The binder, an antibody Fv, covered a largely helical face of a DJ-1/PfpI domain-containing protein from Bacillota, where charged and polar side chains ran alongside a hydrophobic patch. Every structure and binding effect described here was computed rather than measured.

Target sequence: MKQRIALLVYPEFSLQEVGNLMALFRWYYDSPTDIISTDLSPVRSEEGVLVVPDKTTSGFKVEDYDCLILPGISDIRLSLDNHKLIQFLSELKNHPDFLIGAICSGPIFYQWLAY

Starting Fv: VH: EVQLQESGPSLVKPSQTLSLTCSVTGDSGPILMLSWIRKFPGNKLEYMGYILITGYTNYHPSLKSRISITRDTSKNQYYLQLNSVTTEDTATYYCASDLMDVWGAGTTVTVSS VL: DIVLTQSPATLSVTPGDSVSLSCRASQSVDDDLHWYQQKSHESPRLLIKYADRRASGIPSRFSGSGSGTDFTLSINSVETEDFGMYFCQQTDSETYTFGGGTKLEIK

Numbering is sequential along each chain. Binder residues are labelled heavy-chain or light-chain, and all others are the target's. The heavy-chain loops lay mainly over L80, D81, I86 to K93 and W112, and the light-chain loops over S58 to K61 and K84. Both reached H83 and Q87. Each design was built from and compared with the reference, the best so far, initially the starting Fv.

The first design combined heavy-chain Y56K, at a tyrosine resting on D81, with light-chain D92Y, at an aspartate salt-bridged to K84. With both in place, predicted binding stayed about level. The lysine still touched D81, and the new tyrosine lay against and hydrogen-bonded with K84, perhaps offsetting the lost charge pairing.

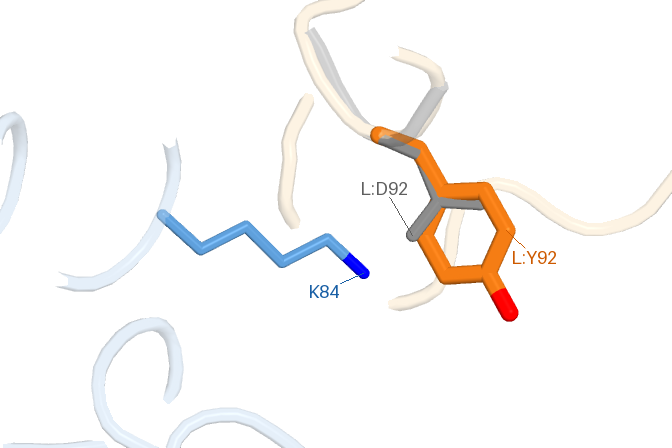
Light-chain D92Y beside K84, with the old side chain gray, the new one orange and target residues blue. Only one of the repeated predictions is pictured each time, with dashes for its possible hydrogen bonds; the text counts only contacts that most of the models share.

Heavy-chain D98Q replaced the salt-bridge partner of K93, and light-chain Y50E a ring lying on S58. The mutant was expected to bind less avidly than the reference. Hydrogen bonds to S90 and the G59 backbone appeared, but probably did not repay the lost bridge and aromatic contact.

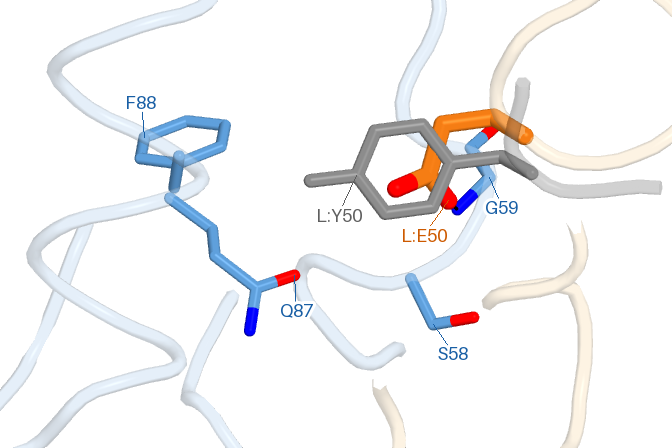
Light-chain Y50E with S58, G59, Q87 and F88.

Next came heavy-chain L99R, at a leucine against Q87, and light-chain D30E, where there was no lasting contact. The variant's computed affinity was lower. The arginine only grazed S90 and N94, and the glutamate K84, so packing was seemingly surrendered for little return.

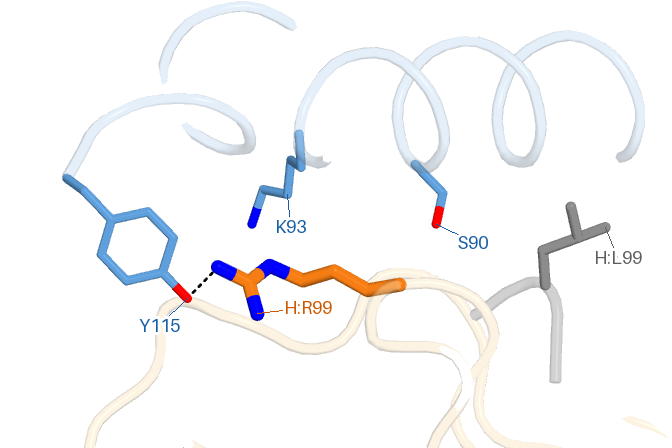
Heavy-chain L99R near S90, K93 and Y115, with the old binder overlaid on the new pose.

Heavy-chain L52R altered a leucine touching D81 and I86. It came with light-chain D30S, at the idle aspartate, and light-chain Y96F, at a tyrosine hydrogen-bonded to H83 and Q87. In silico, these swaps lowered affinity sharply. The serine skimmed S58, and the phenylalanine kept only ring contact with H83. The arginine bonded to the L80 and D81 backbone but left I86, suggesting a poor fit for a long, charged side chain.

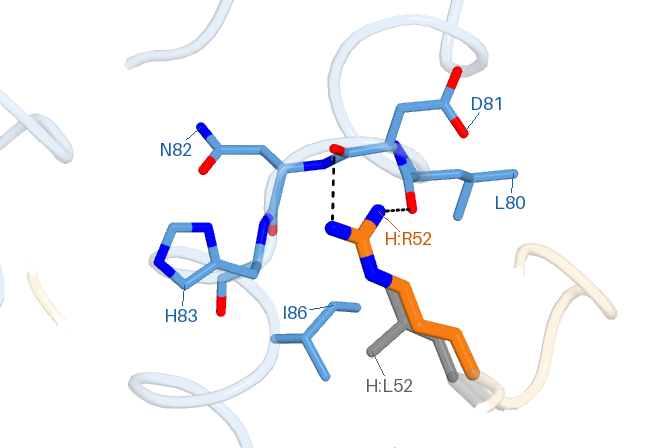
Heavy-chain L52R among L80, D81, N82, H83 and I86.

Heavy-chain Y56I, over D81, was joined by light-chain D52Y and D92N, which removed the charges paired with K61 and K84. The modelled interaction lost strength against the reference. The isoleucine touched L80 and D81, the tyrosine K61, and the asparagine hydrogen-bonded with K84. Giving up two salt bridges together may have been the cost.

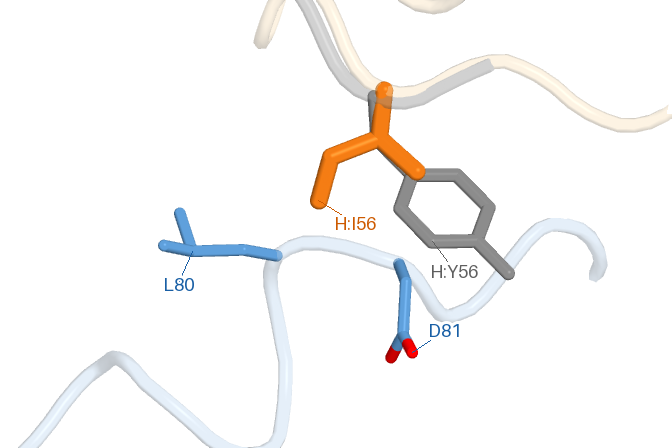
Heavy-chain Y56I beside L80 and D81.

Heavy-chain G29D, at the fringe near Y115, and heavy-chain Y56R, over D81, accompanied light-chain Y96W, facing H83 and Q87. With these in place, predicted binding fell steeply. The aspartate remained peripheral, the arginine bridged to D81, and the tryptophan hydrogen-bonded to H83 but no longer to Q87. Its bulk may have disturbed the fit, since hydrogen bonds to L80 and S58 were lost elsewhere.

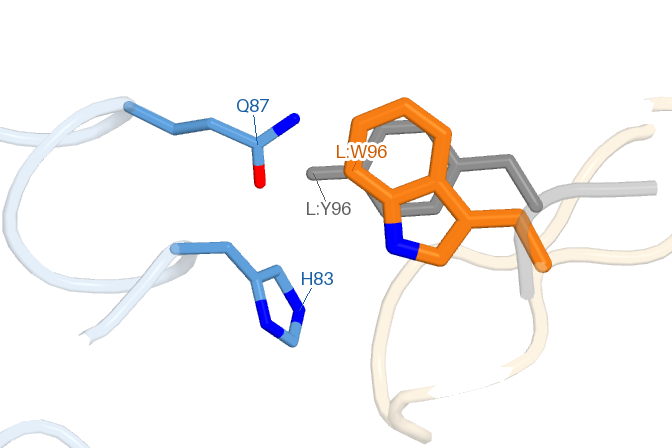
Light-chain Y96W with H83 and Q87.

Light-chain D32I replaced an aspartate bonded to S58 and K84, and light-chain R53K an arginine bonded to the F60 backbone. This mutant was predicted to bind much as the reference did. The isoleucine lay against both former partners, and the lysine reached the S58 and F60 backbone, apparently an even exchange.

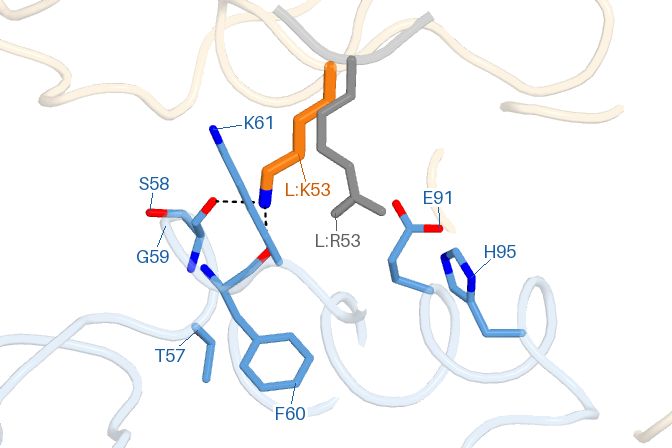
Light-chain R53K near S58, F60, K61 and E91.

Heavy-chain L32K changed a leucine nestled among L89, S90, K93 and W112, while light-chain T91I removed a hydroxyl bonded to Q87. The variant's computed affinity was far lower. The lysine moved toward L113, A114 and Y115, and the isoleucine scarcely met Q87. A charge probably suited the hydrophobic patch poorly, though the lost hydrogen bond could also have mattered.

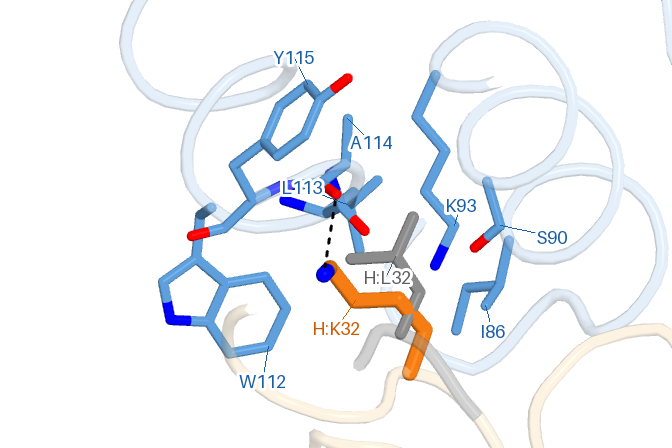
Heavy-chain L32K near W112, L113, A114 and Y115.

Heavy-chain P30V, at a proline contacting K93, W112 and Y115, was paired with heavy-chain L52R, over D81 and I86. In silico, affinity dropped heavily. The complex could not be modelled reliably, so contacts offered no explanation, although the same arginine had featured in an earlier large loss.

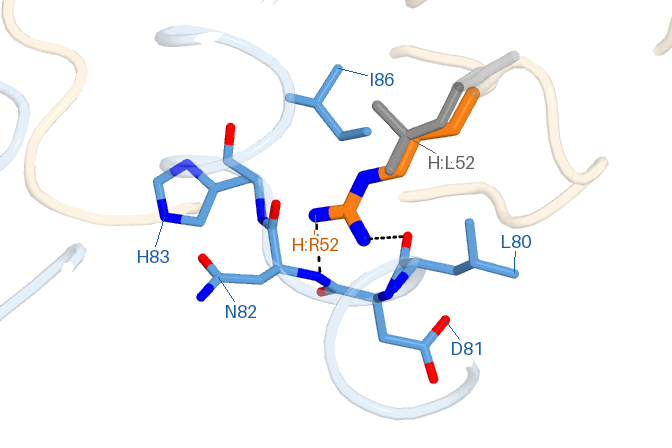
Heavy-chain L52R with L80, D81, H83 and I86.

Another design carried heavy-chain D101N, just within reach of N94, light-chain Y50V, over S58, and light-chain D92E, opposite K84. The predicted interaction weakened. The asparagine stayed marginal and the glutamate kept the salt bridge, but the valine hardly reached S58, making the missing ring a plausible cause.

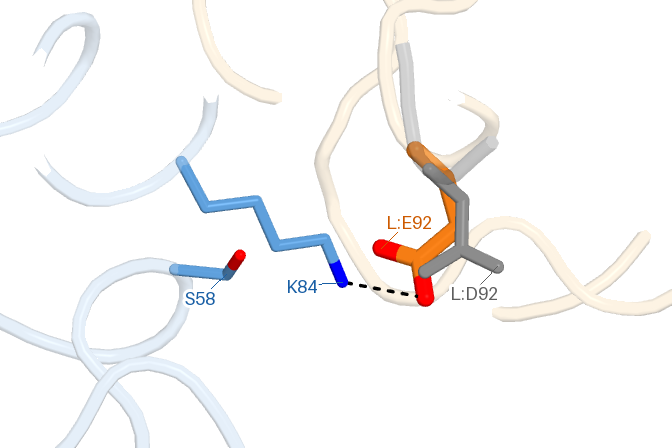
Light-chain D92E with S58 and K84.

Heavy-chain L32Q, in the patch by L89 and W112, came with light-chain D30Q, at the idle aspartate, and light-chain Y50S, over S58. With these in place, computed binding fell. The heavy-chain glutamine retained only S90, and both light-chain replacements made glancing contacts. Loss of packing at two sites was the likely reason.

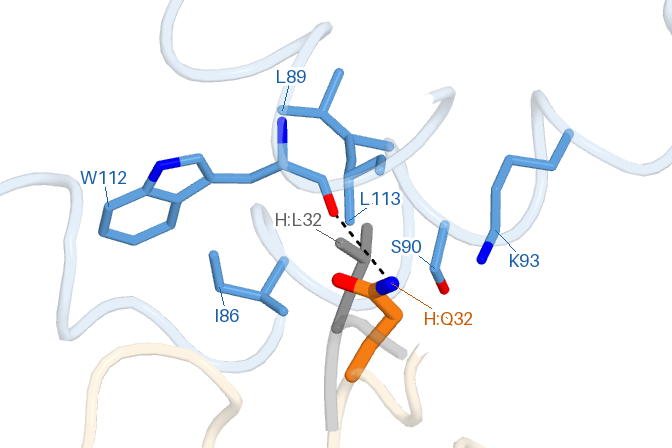
Heavy-chain L32Q near L89, S90, K93 and W112.

Light-chain D30G removed the idle side chain, and light-chain T91Y enlarged the hydrogen-bond partner of Q87. The mutant was expected to bind less avidly. The glycine made no lasting contact, while the tyrosine rested on Q87 and bonded to S58 instead, hinting that the bond to Q87 was the more useful.

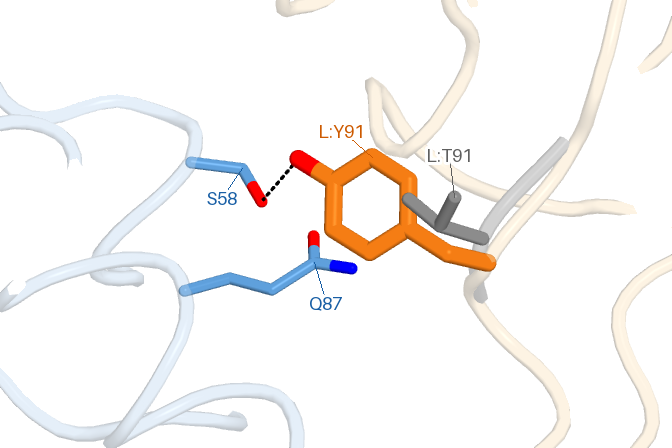
Light-chain T91Y with S58 and Q87.

Heavy-chain T54S trimmed a threonine touching L80 and W112, and light-chain D31K reversed a charge beside S58. The variant's predicted affinity was higher, and it became the reference, carrying both swaps forward. The serine kept the hydrogen bond to the L80 backbone and added one to D81, while the lysine only brushed S58 and G59. The extra bond may have helped, but neither swap was tested alone.

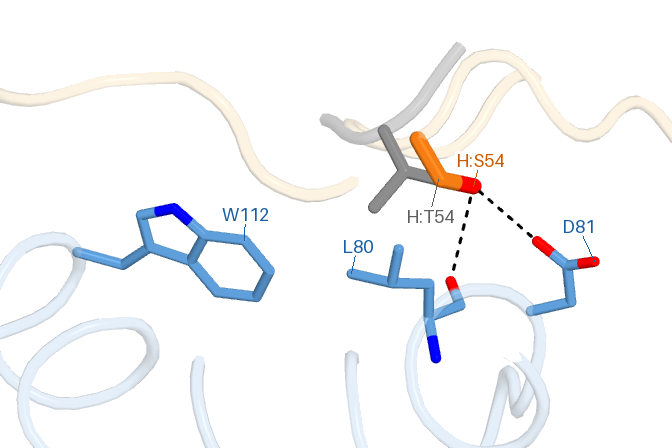
Heavy-chain T54S with L80, D81 and W112.

Heavy-chain L99I, against Q87, was combined with light-chain D32N, at the partner of S58 and K84, and light-chain Y96F, at the partner of H83 and Q87. In silico, affinity rose, and all three passed into a new reference. The isoleucine and asparagine made only faint contact, and the phenylalanine lay on H83. Light-chain D30 now bonded to S58, and the light-chain T91 backbone to H83, so the benefit may have been indirect. The phenylalanine's earlier appearance in a large loss thus probably reflected its companions.

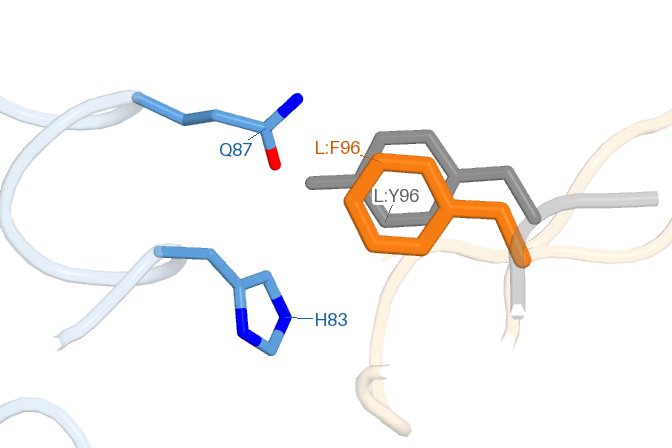
Light-chain Y96F with H83 and Q87.

Heavy-chain L32P altered the leucine against L89, S90 and W112, and light-chain R53L an arginine now salt-bridged to E63. The modelled interaction roughly kept its strength, and the reference stayed. The proline touched only S90, the new leucine made no steady contact, and bonds to K93 disappeared. The contacts did not explain this tolerance.

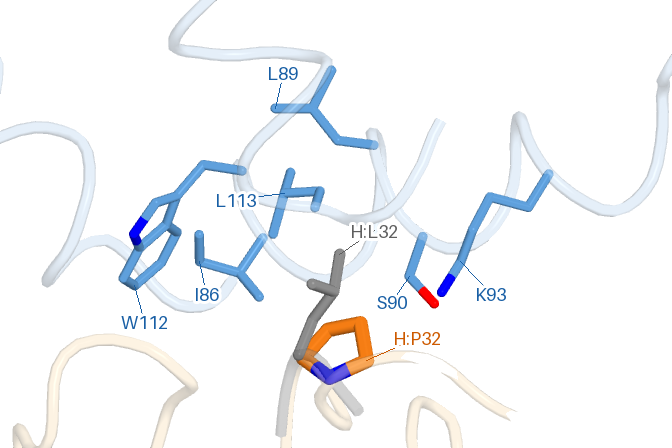
Heavy-chain L32P near L89, S90, K93 and W112.

Heavy-chain L32I, in the same patch, and heavy-chain D98E, opposite K93, joined light-chain N32G, on the edge of S58 and K84. With these in place, predicted binding fell sharply. The isoleucine still reached W112, the glutamate kept the bridge, and the glycine grazed S58. Hydrogen bonds from heavy-chain P30 to K93 and light-chain T91 to Q87 vanished, so the loops may have shifted.

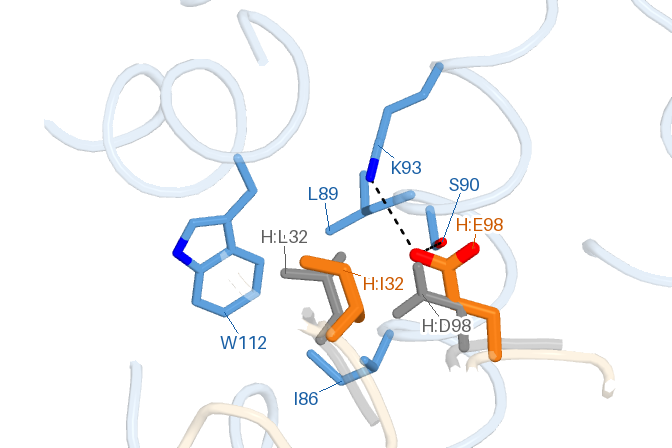
Heavy-chain L32I and D98E with I86, L89, S90, K93 and W112.

Heavy-chain Y50Q replaced a ring on H83, light-chain D30G an aspartate now bonded to T56 and S58, and light-chain R53N the partner of E63. The mutant was expected to bind less avidly than the reference. The glutamine scarcely reached H83 and the glycine lost both bonds, which the asparagine's hydrogen bond to K61 presumably could not offset.

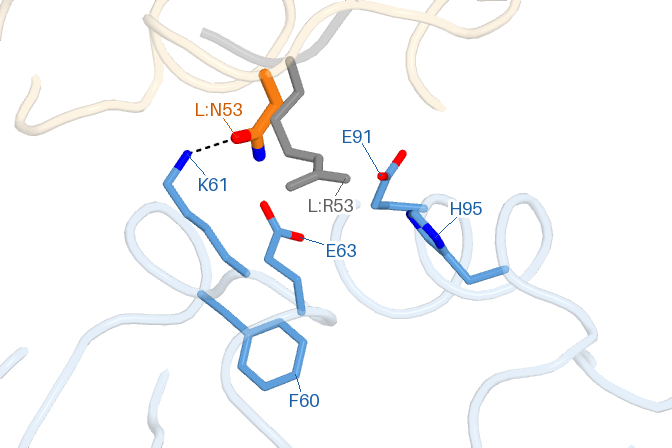
Light-chain R53N near F60, K61 and E63.

Heavy-chain P30F, by K93 and Y115, came with heavy-chain M33L, on H83 and Q87, and heavy-chain L52H, on D81 and I86. The variant's computed affinity was far lower. The phenylalanine left Y115 and the leucine shifted to I86. The histidine bonded to the L80 backbone while heavy-chain S54 lost both its hydrogen bonds, possibly through competition.

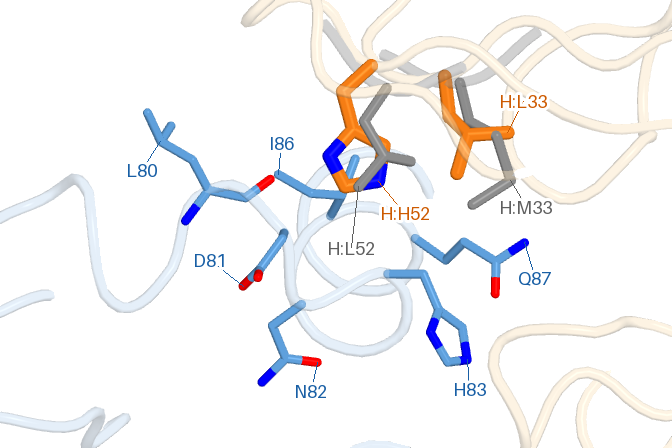
Heavy-chain L52H and M33L near L80, D81, H83, I86 and Q87.

The best design overall carried heavy-chain T54S and L99I with light-chain D31K, D32N and Y96F. It was predicted to bind better than the starting Fv, with a confidently modelled interface.

Final Fv: VH: EVQLQESGPSLVKPSQTLSLTCSVTGDSGPILMLSWIRKFPGNKLEYMGYILISGYTNYHPSLKSRISITRDTSKNQYYLQLNSVTTEDTATYYCASDIMDVWGAGTTVTVSS VL: DIVLTQSPATLSVTPGDSVSLSCRASQSVDKNLHWYQQKSHESPRLLIKYADRRASGIPSRFSGSGSGTDFTLSINSVETEDFGMYFCQQTDSETFTFGGGTKLEIK

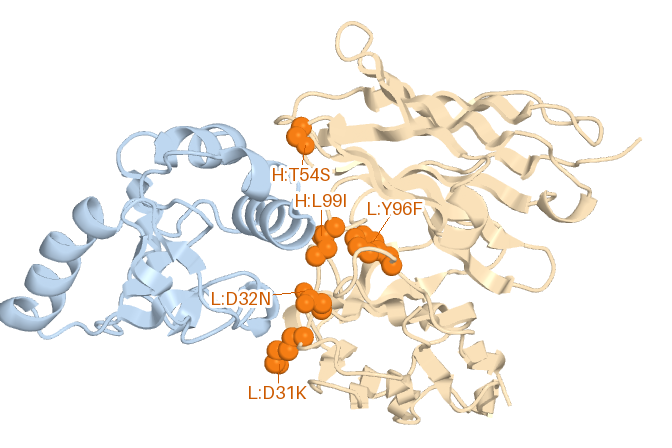
The final complex, with the target pale blue, the binder pale orange and side chains changed from the start as orange spheres.

Although swaps were never tested singly, the predictions favored a clear arrangement. Around L80, D81 and I86, they preferred leucine at heavy-chain 52 and a small hydroxyl at heavy-chain 54. H83 and Q87 suited aromatic rings at heavy-chain 50 and light-chain 96, with threonine at light-chain 91, and S58 suited tyrosine at light-chain 50. The patch around W112 and Y115 took proline at heavy-chain 30 and leucine at heavy-chain 32, where proline was also tolerated. Aspartates at heavy-chain 98, light-chain 52 and light-chain 92 met the target's lysines, though not every salt bridge appeared essential.

The predictions disfavored designs with arginine or histidine at heavy-chain 52, lysine or glutamine at heavy-chain 32, arginine at heavy-chain 99, larger residues at light-chain 91, or no ring at position 50 of either chain. New polar bonds seldom appeared to repay a disturbed fit.